# Reading a nanobody interface, one mutant at a time

The starting design is a 122-residue nanobody that lies across the strands and neighbouring loops of its target, a DUF3168 domain-containing protein from Selenomonadaceae. Every structure and outcome here is computed, with no binding experiment behind it.

Target: MSVLSEVYQSLKASADVTSLLAEGRKSIYHGWSKDAGSYPVLIYGIAADVPHITADNREVSHFVTIRIHIVTKNGAFTKLFHAVNAAMVNLGYMRKMCNEVNDDDLRIMICDYTISKKVEE

Starting binder: QVQLQESGGGLVQAGGSLRLSCAASGTVIWSATVGWYRQAPGKEREFVATITFLGRTKYADSVKGRFTISRDNAKNTVYLQMNSLKPEDTAVYYCAVYEYPSFGSSGVYTYWGQGTQVTVSS

Predicted structure:
Amino acid sequence: MSVLSEVYQSLKASADVTSLLAEGRKSIYHGWSKDAGSYPVLIYGIAADVPHITADNREVSHFVTIRIHIVTKNGAFTKLFHAVNAAMVNLGYMRKMCNEVNDDDLRIMICDYTISKKVEE
Amino acid sequence: QVQLQESGGGLVQAGGSLRLSCAASGTVIWSATVGWYRQAPGKEREFVATITFLGRTKYADSVKGRFTISRDNAKNTVYLQMNSLKPEDTAVYYCAVYEYPSFGSSGVYTYWGQGTQVTVSS
Repeated sequence: MSVLSEVYQSLKASADVTSLLAEGRKSIYHGWSKDAGSYPVLIYGIAADVPHITADNREVSHFVTIRIHIVTKNGAFTKLFHAVNAAMVNLGYMRKMCNEVNDDDLRIMICDYTISKKVEE
Repeated sequence: QVQLQESGGGLVQAGGSLRLSCAASGTVIWSATVGWYRQAPGKEREFVATITFLGRTKYADSVKGRFTISRDNAKNTVYLQMNSLKPEDTAVYYCAVYEYPSFGSSGVYTYWGQGTQVTVSS
């Protein structure tokens, strides 16, 4: 199962996540570039995939960074942030950062999660 | 390292059309805000158009209705369709990518391309 598929399945399977989204699991988008009709929504995607360690007799590993946008109109992030964070930690990710930004009437929290993956996972 | 490469500029008659492209590498545009700016000789750089990671667009009043910004996330490329061109649109057009900072940093990182010349003859 791909990294993106694992992230989607984890977010979709979390009742704490989906109960807070405008249209439940339908409000979870991969890299969506069009405006949503209702909020809150989640947008996720790969932000980086970089080499980690290479050894002569060892498997090559790489860091995958998943970025998640928590997009709201009211800025009430606390419950949804915690639910998303729990789902990503359950997959073995470490949260690298979270920042809040604004886009007109939208209030957005952008969080990066990183995991080390072995080649062929 | 982020690199932005503009293309599609050139010489065109008034009333004509051009399509500019900005191909990005070293960053992903699906999560970035991308903009077009232009600078005519002897003038300050001015805003033309922007598209956010949510697909929201904004335009300078001088180009509204004539220019359209769009993007192709699969190609990591942003476009500016320029219709009904006027001599006053003559400028070097720059692509800009705005990224939010890493944790512990401040400000917005802005990356610029080298620019592409657009010349509109009367």

Numbering runs sequentially along each chain, not by an antibody scheme. In the binder's CDR1 loop, Trp30 rests on the target's strands and hydrogen-bonds to its Ile46 backbone. CDR2 faces acidic target loops, while Tyr100 in CDR3 leans on target Ile110. Each mutant is compared with the baseline, the best design so far.

## Polar contacts and the CDR3 loop

Problem: Binder Ser31 hydrogen-bonds to target Arg67 and His69, and binder Arg56 forms salt bridges with target Asp35 and Asp105. Does Ser31 to Asn plus Arg56 to Ser enhance binding?

Solution: No, predicted binding falls sharply. The mutant cannot be placed reliably on the target. Lost polar contacts are a plausible cause, but this pair cannot separate the two mutations.

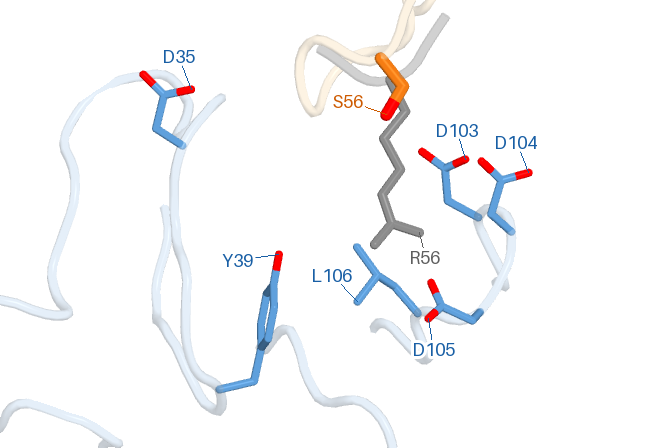
Arg56 to Ser, with the old side chain gray, the new one orange, and target residues including Asp35 and Asp105 blue. Throughout, dashed lines are the polar contacts of just the one model drawn; some don't hold up in repeat predictions, and the text doesn't count them.

Problem: Binder Ser106 has no stable target partner. If built, would Ser106 to Gly beat the baseline?

Solution: Probably not; they are predicted to be even. Glycine finds no partner either, and two hydrogen bonds to the target backbone disappear elsewhere at no apparent cost. Serine stays.

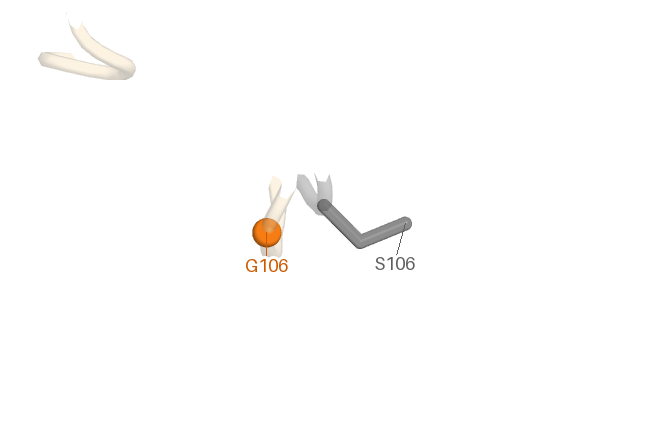
Ser106 to Gly, with no target residue near enough to draw.

Problem: Binder Pro101 grazes target Met97 and Asn99, and binder Ser102 grazes that same methionine. Is binding lost with Pro101 to Leu plus Ser102 to Thr?

Solution: No, predicted binding improves, and both mutations join the baseline. Leu101 only brushes target Cys98 and Asn99, and Thr102 target Met97, so contacts explain little. Removing proline may free the loop, though neither mutation is tested alone.

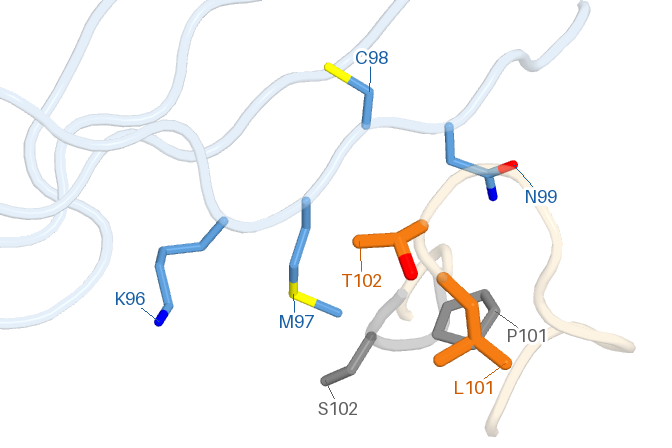
Pro101 to Leu and Ser102 to Thr beside target Met97, Cys98 and Asn99.

Problem: Binder Phe103 makes no lasting target contact. True or false: Phe103 to Ser would cost some binding.

Solution: False; predicted binding is retained. Serine is also unengaged, suggesting that the ring contributes little. The baseline stands.

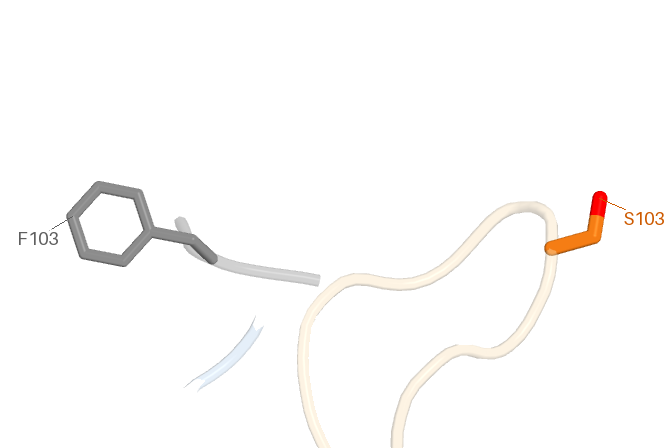
Phe103 to Ser, with the old binder overlaid on the new pose and no target residue in range.

Problem: Should Phe103 to Gln, a longer polar replacement for that idle ring, be avoided?

Solution: Not necessarily; it is predicted to be neutral, probably because glutamine also fails to settle on the target. It is not kept.

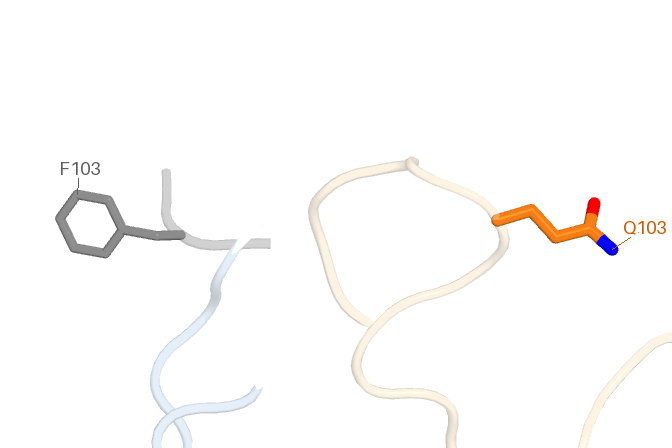
Phe103 to Gln, with the old binder overlaid on the new pose and no target residue nearby.

## CDR1 against the strands

Problem: Does Ser31 to Ala, which removes the binder hydroxyl facing target Arg67 and His69, enhance binding?

Solution: No, it reduces predicted binding. Alanine skims both residues without bonding to either, so those hydrogen bonds likely matter.

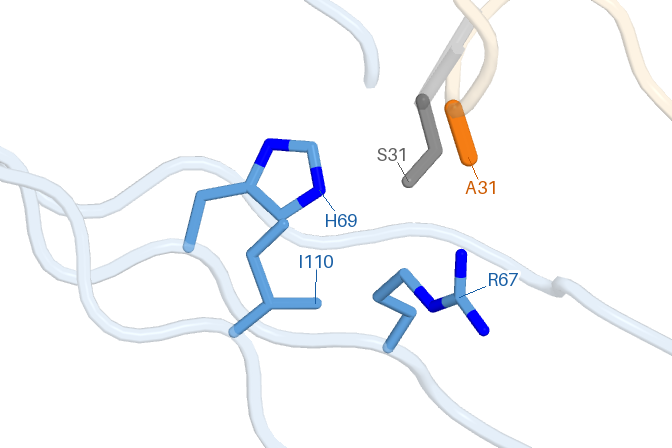
Ser31 to Ala near target Arg67, His69 and Ile110.

Problem: Binder Val28 sits against target Ala47. Would a Val28 to Leu mutant beat the baseline?

Solution: Probably not; it is predicted to fall short. Leucine leaves Ala47 and only grazes target Ile46. Compact valine seems the better shape, although both are hydrophobic.

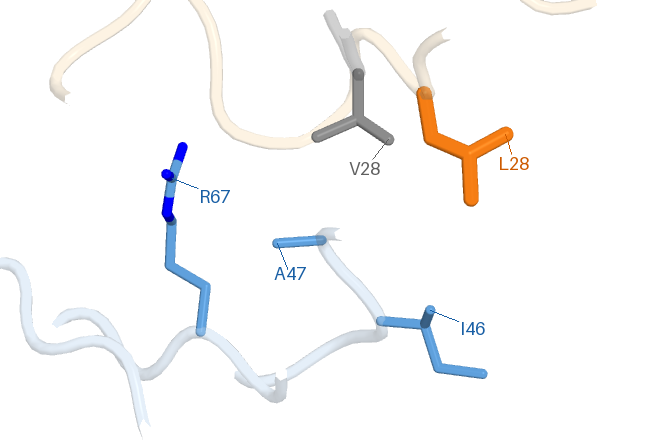
Val28 to Leu near target Ile46, Ala47 and Arg67.

## Where CDR2 and CDR3 meet the target

Problem: Binder Leu54 shares a backbone hydrogen bond with target Asp35, while binder Leu101 brushes target Cys98 and Asn99. Is binding lost with Leu54 to Phe plus Leu101 to Gln?

Solution: Yes, predicted binding declines. Phe54 touches target Asp35, Ala36, Tyr39, Ile43 and Leu106 but lacks the backbone bond, while Gln101 gains one with target Asn99. The bulky ring may displace CDR2, though either mutation could be responsible.

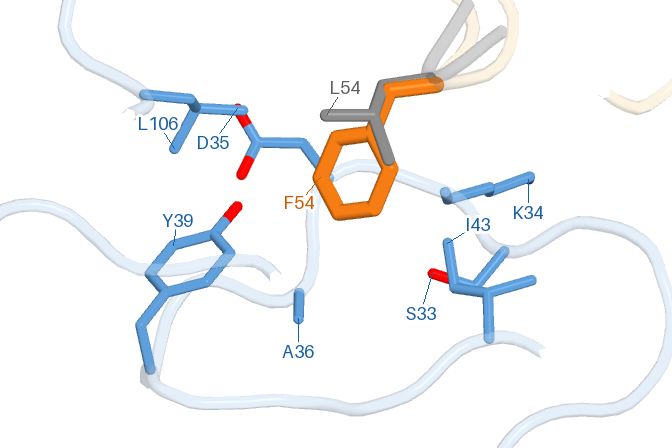
Leu54 to Phe among target Asp35, Ala36, Tyr39, Ile43 and Leu106.

Problem: True or false: Phe103 to Gly, which deletes the binder's unengaged side chain altogether, would cost some binding.

Solution: False; modelled binding holds. Glycine just reaches target Met97, and there was apparently little to lose. The baseline is unchanged.

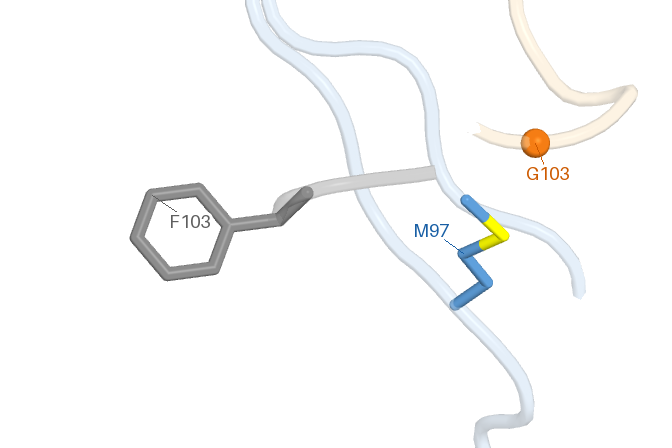
Phe103 to Gly near target Met97, with the old binder overlaid on the new pose.

Problem: Binder Phe53 presses against target His69 and Ile108. Should Phe53 to Met be avoided?

Solution: Not necessarily; the prediction is neutral. Methionine keeps both partners and adds target Ile110, while binder Leu54 trades its backbone bond for packing. A flexible hydrophobic chain seems able to replace the ring, but Phe53 stays.

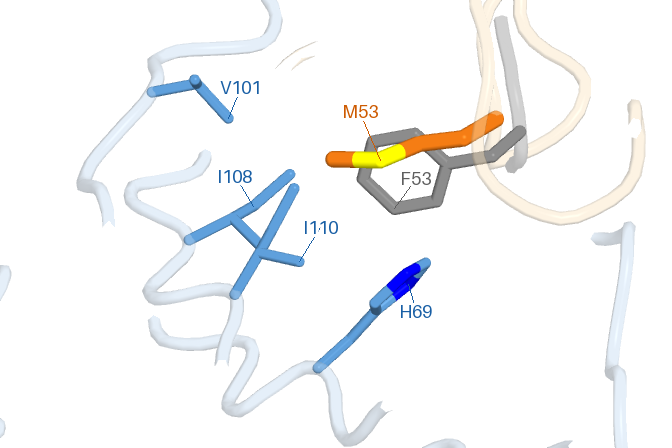
Phe53 to Met beside target His69, Ile108 and Ile110.

Problem: In this baseline, binder Arg56 pairs with target Asp35, Asp104 and Asp105, and binder Leu101 lightly touches target Cys98 and Asn99. Does Arg56 to Lys plus Leu101 to Met enhance binding?

Solution: No, predicted binding is unaltered, and neither is kept. Lysine retains only the Asp104 salt bridge, while methionine spreads over target Arg67, Met97, Asn99, Ile110 and Asp112. A loss and a gain may be cancelling.

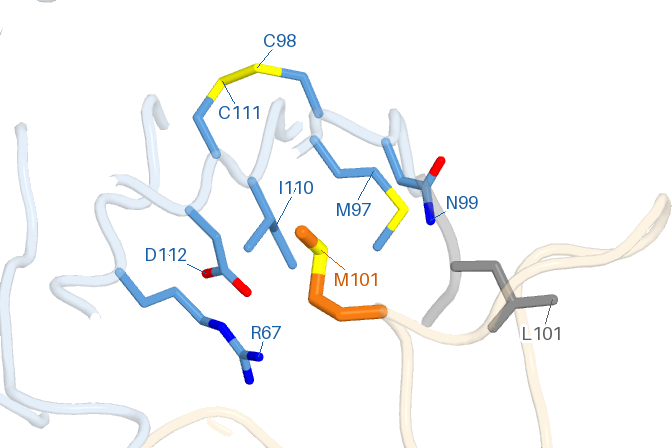
Leu101 to Met among target Arg67, Met97, Asn99, Ile110 and Asp112.

Problem: Binder Phe103 still lacks a steady partner. If built, would Phe103 to Tyr beat the baseline?

Solution: Most likely, yes: predicted binding improves, and Tyr103 is carried forward. It lies against target Lys96, Met97 and Asp112 and hydrogen-bonds to the aspartate. Reach and a polar tip together probably secure it, since phenylalanine lacks the hydroxyl and serine, glutamine and glycine lack the ring.

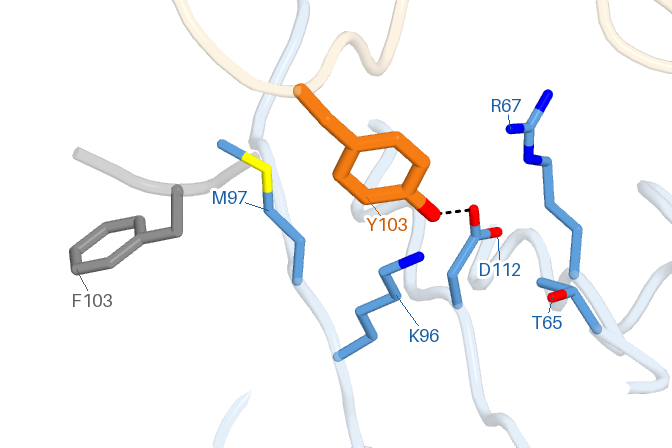
Phe103 to Tyr beside target Lys96, Met97 and Asp112, with the old binder overlaid on the new pose.

## The strand face and its margins

Problem: Is binding lost with Val28 to Tyr, at the binder's contact with target Ala47?

Solution: Yes, modelled binding declines. Tyrosine covers target Ile46 and Ala47, but binder Ser31 loses its bond to target His69, and binder Phe53 and Tyr103 shed some packing. As with leucine, extra bulk seems to fit poorly.

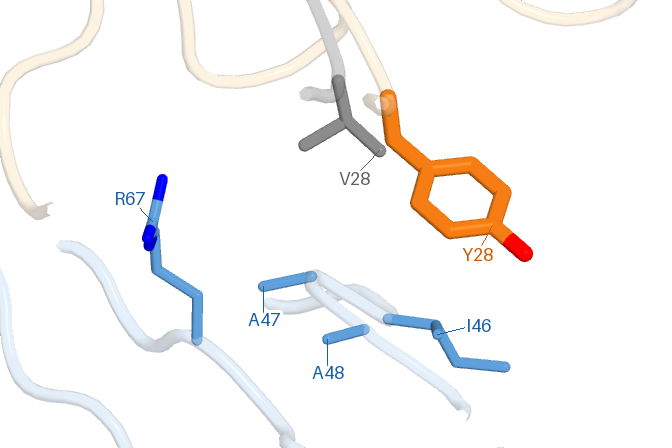
Val28 to Tyr near target Ile46, Ala47 and Ala48.

Problem: Binder Ser106 remains without a stable contact. True or false: Ser106 to Gly would cost the current baseline some binding.

Solution: False; it gains predicted binding, and Gly106 is kept. Glycine has no steady partner either, so contacts do not explain this. Its flexibility may suit the remodelled CDR3 better than the original loop, where it was neutral.

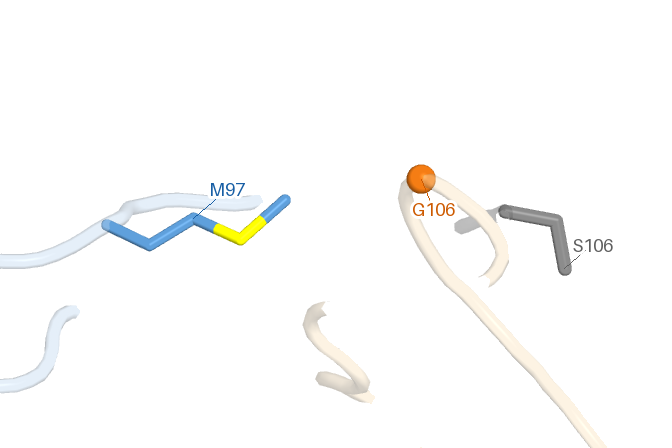
Ser106 to Gly with target Met97.

Problem: Binder Ser31 still bonds to target Arg67 and His69. Should Ser31 to Asn, on its own, be avoided?

Solution: Yes, predicted binding drops steeply. Asparagine rests against Arg67 but makes neither hydrogen bond, and binder Trp30 loses touch with target His69. Taken with alanine, this suggests the site needs both small size and a well-placed hydroxyl.

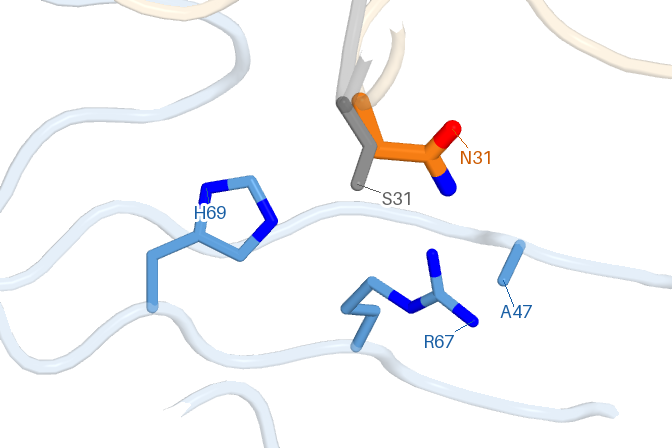
Ser31 to Asn near target Ala47, Arg67 and His69.

Problem: Binder Phe53 now contacts target Ile43, His69 and Ile108, while binder Leu101 nestles among target Arg67, Met97, Cys98, Asn99, Ile110 and Asp112. Does Phe53 to Tyr plus Leu101 to Ile enhance binding?

Solution: No, it greatly reduces predicted binding. Tyrosine keeps its neighbours and adds a hydrogen bond to target His69, while isoleucine loses target Cys98, Asn99 and Asp112. Branching near the backbone may spoil the fit at 101, or burying a hydroxyl at 53 may be costly.

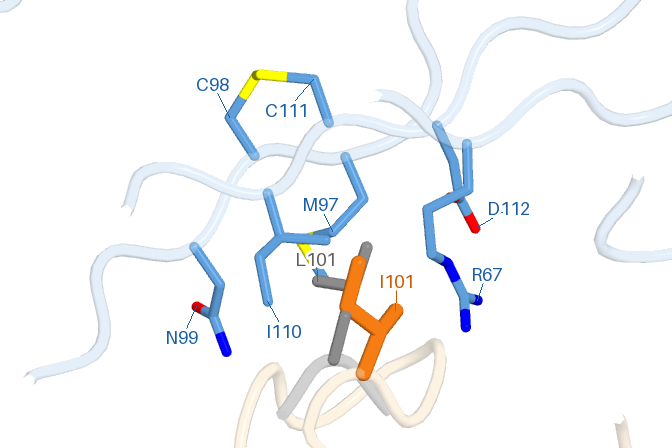
Leu101 to Ile among target Arg67, Met97, Cys98, Asn99, Ile110 and Asp112.

## The whole interface

The best design carries Pro101 to Leu, Ser102 to Thr, Phe103 to Tyr and Ser106 to Gly, all in CDR3. It is predicted to bind far better than the start, with a confidently modelled interface.

Final binder: QVQLQESGGGLVQAGGSLRLSCAASGTVIWSATVGWYRQAPGKEREFVATITFLGRTKYADSVKGRFTISRDNAKNTVYLQMNSLKPEDTAVYYCAVYEYLTYGSGGVYTYWGQGTQVTVSS

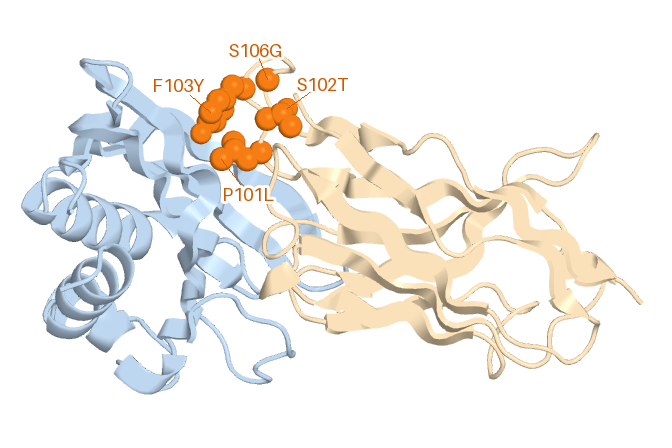
The final complex, with the target pale blue, the binder pale orange and the mutated side chains as orange spheres.

In CDR1, the predictions favor a compact Val28 against target Ala47 and a small Ser31 bonding to target Arg67 and His69. Between them, the broad ring of Trp30 looks like an anchor, though it is never varied.

In CDR2, they favor a hydrophobic Phe or Met at 53. The best design also keeps Leu54, backbone-bonded to target Asp35, and a positive Arg56 facing the acidic loops.

In CDR3, Glu99 pairs with target Arg67, Tyr100 and the hydrophobic Leu101 cover the strands around target Ile110, and Tyr103 offers target Asp112 a ring tipped with a hydroxyl. Gly106 helps in this version of the loop.

The predictions argue against bulk at binder position 28 and against replacing Ser31. They also disfavor Phe54 with Gln101, and Tyr53 with Ile101, two pairs in which new contacts come with a worse design.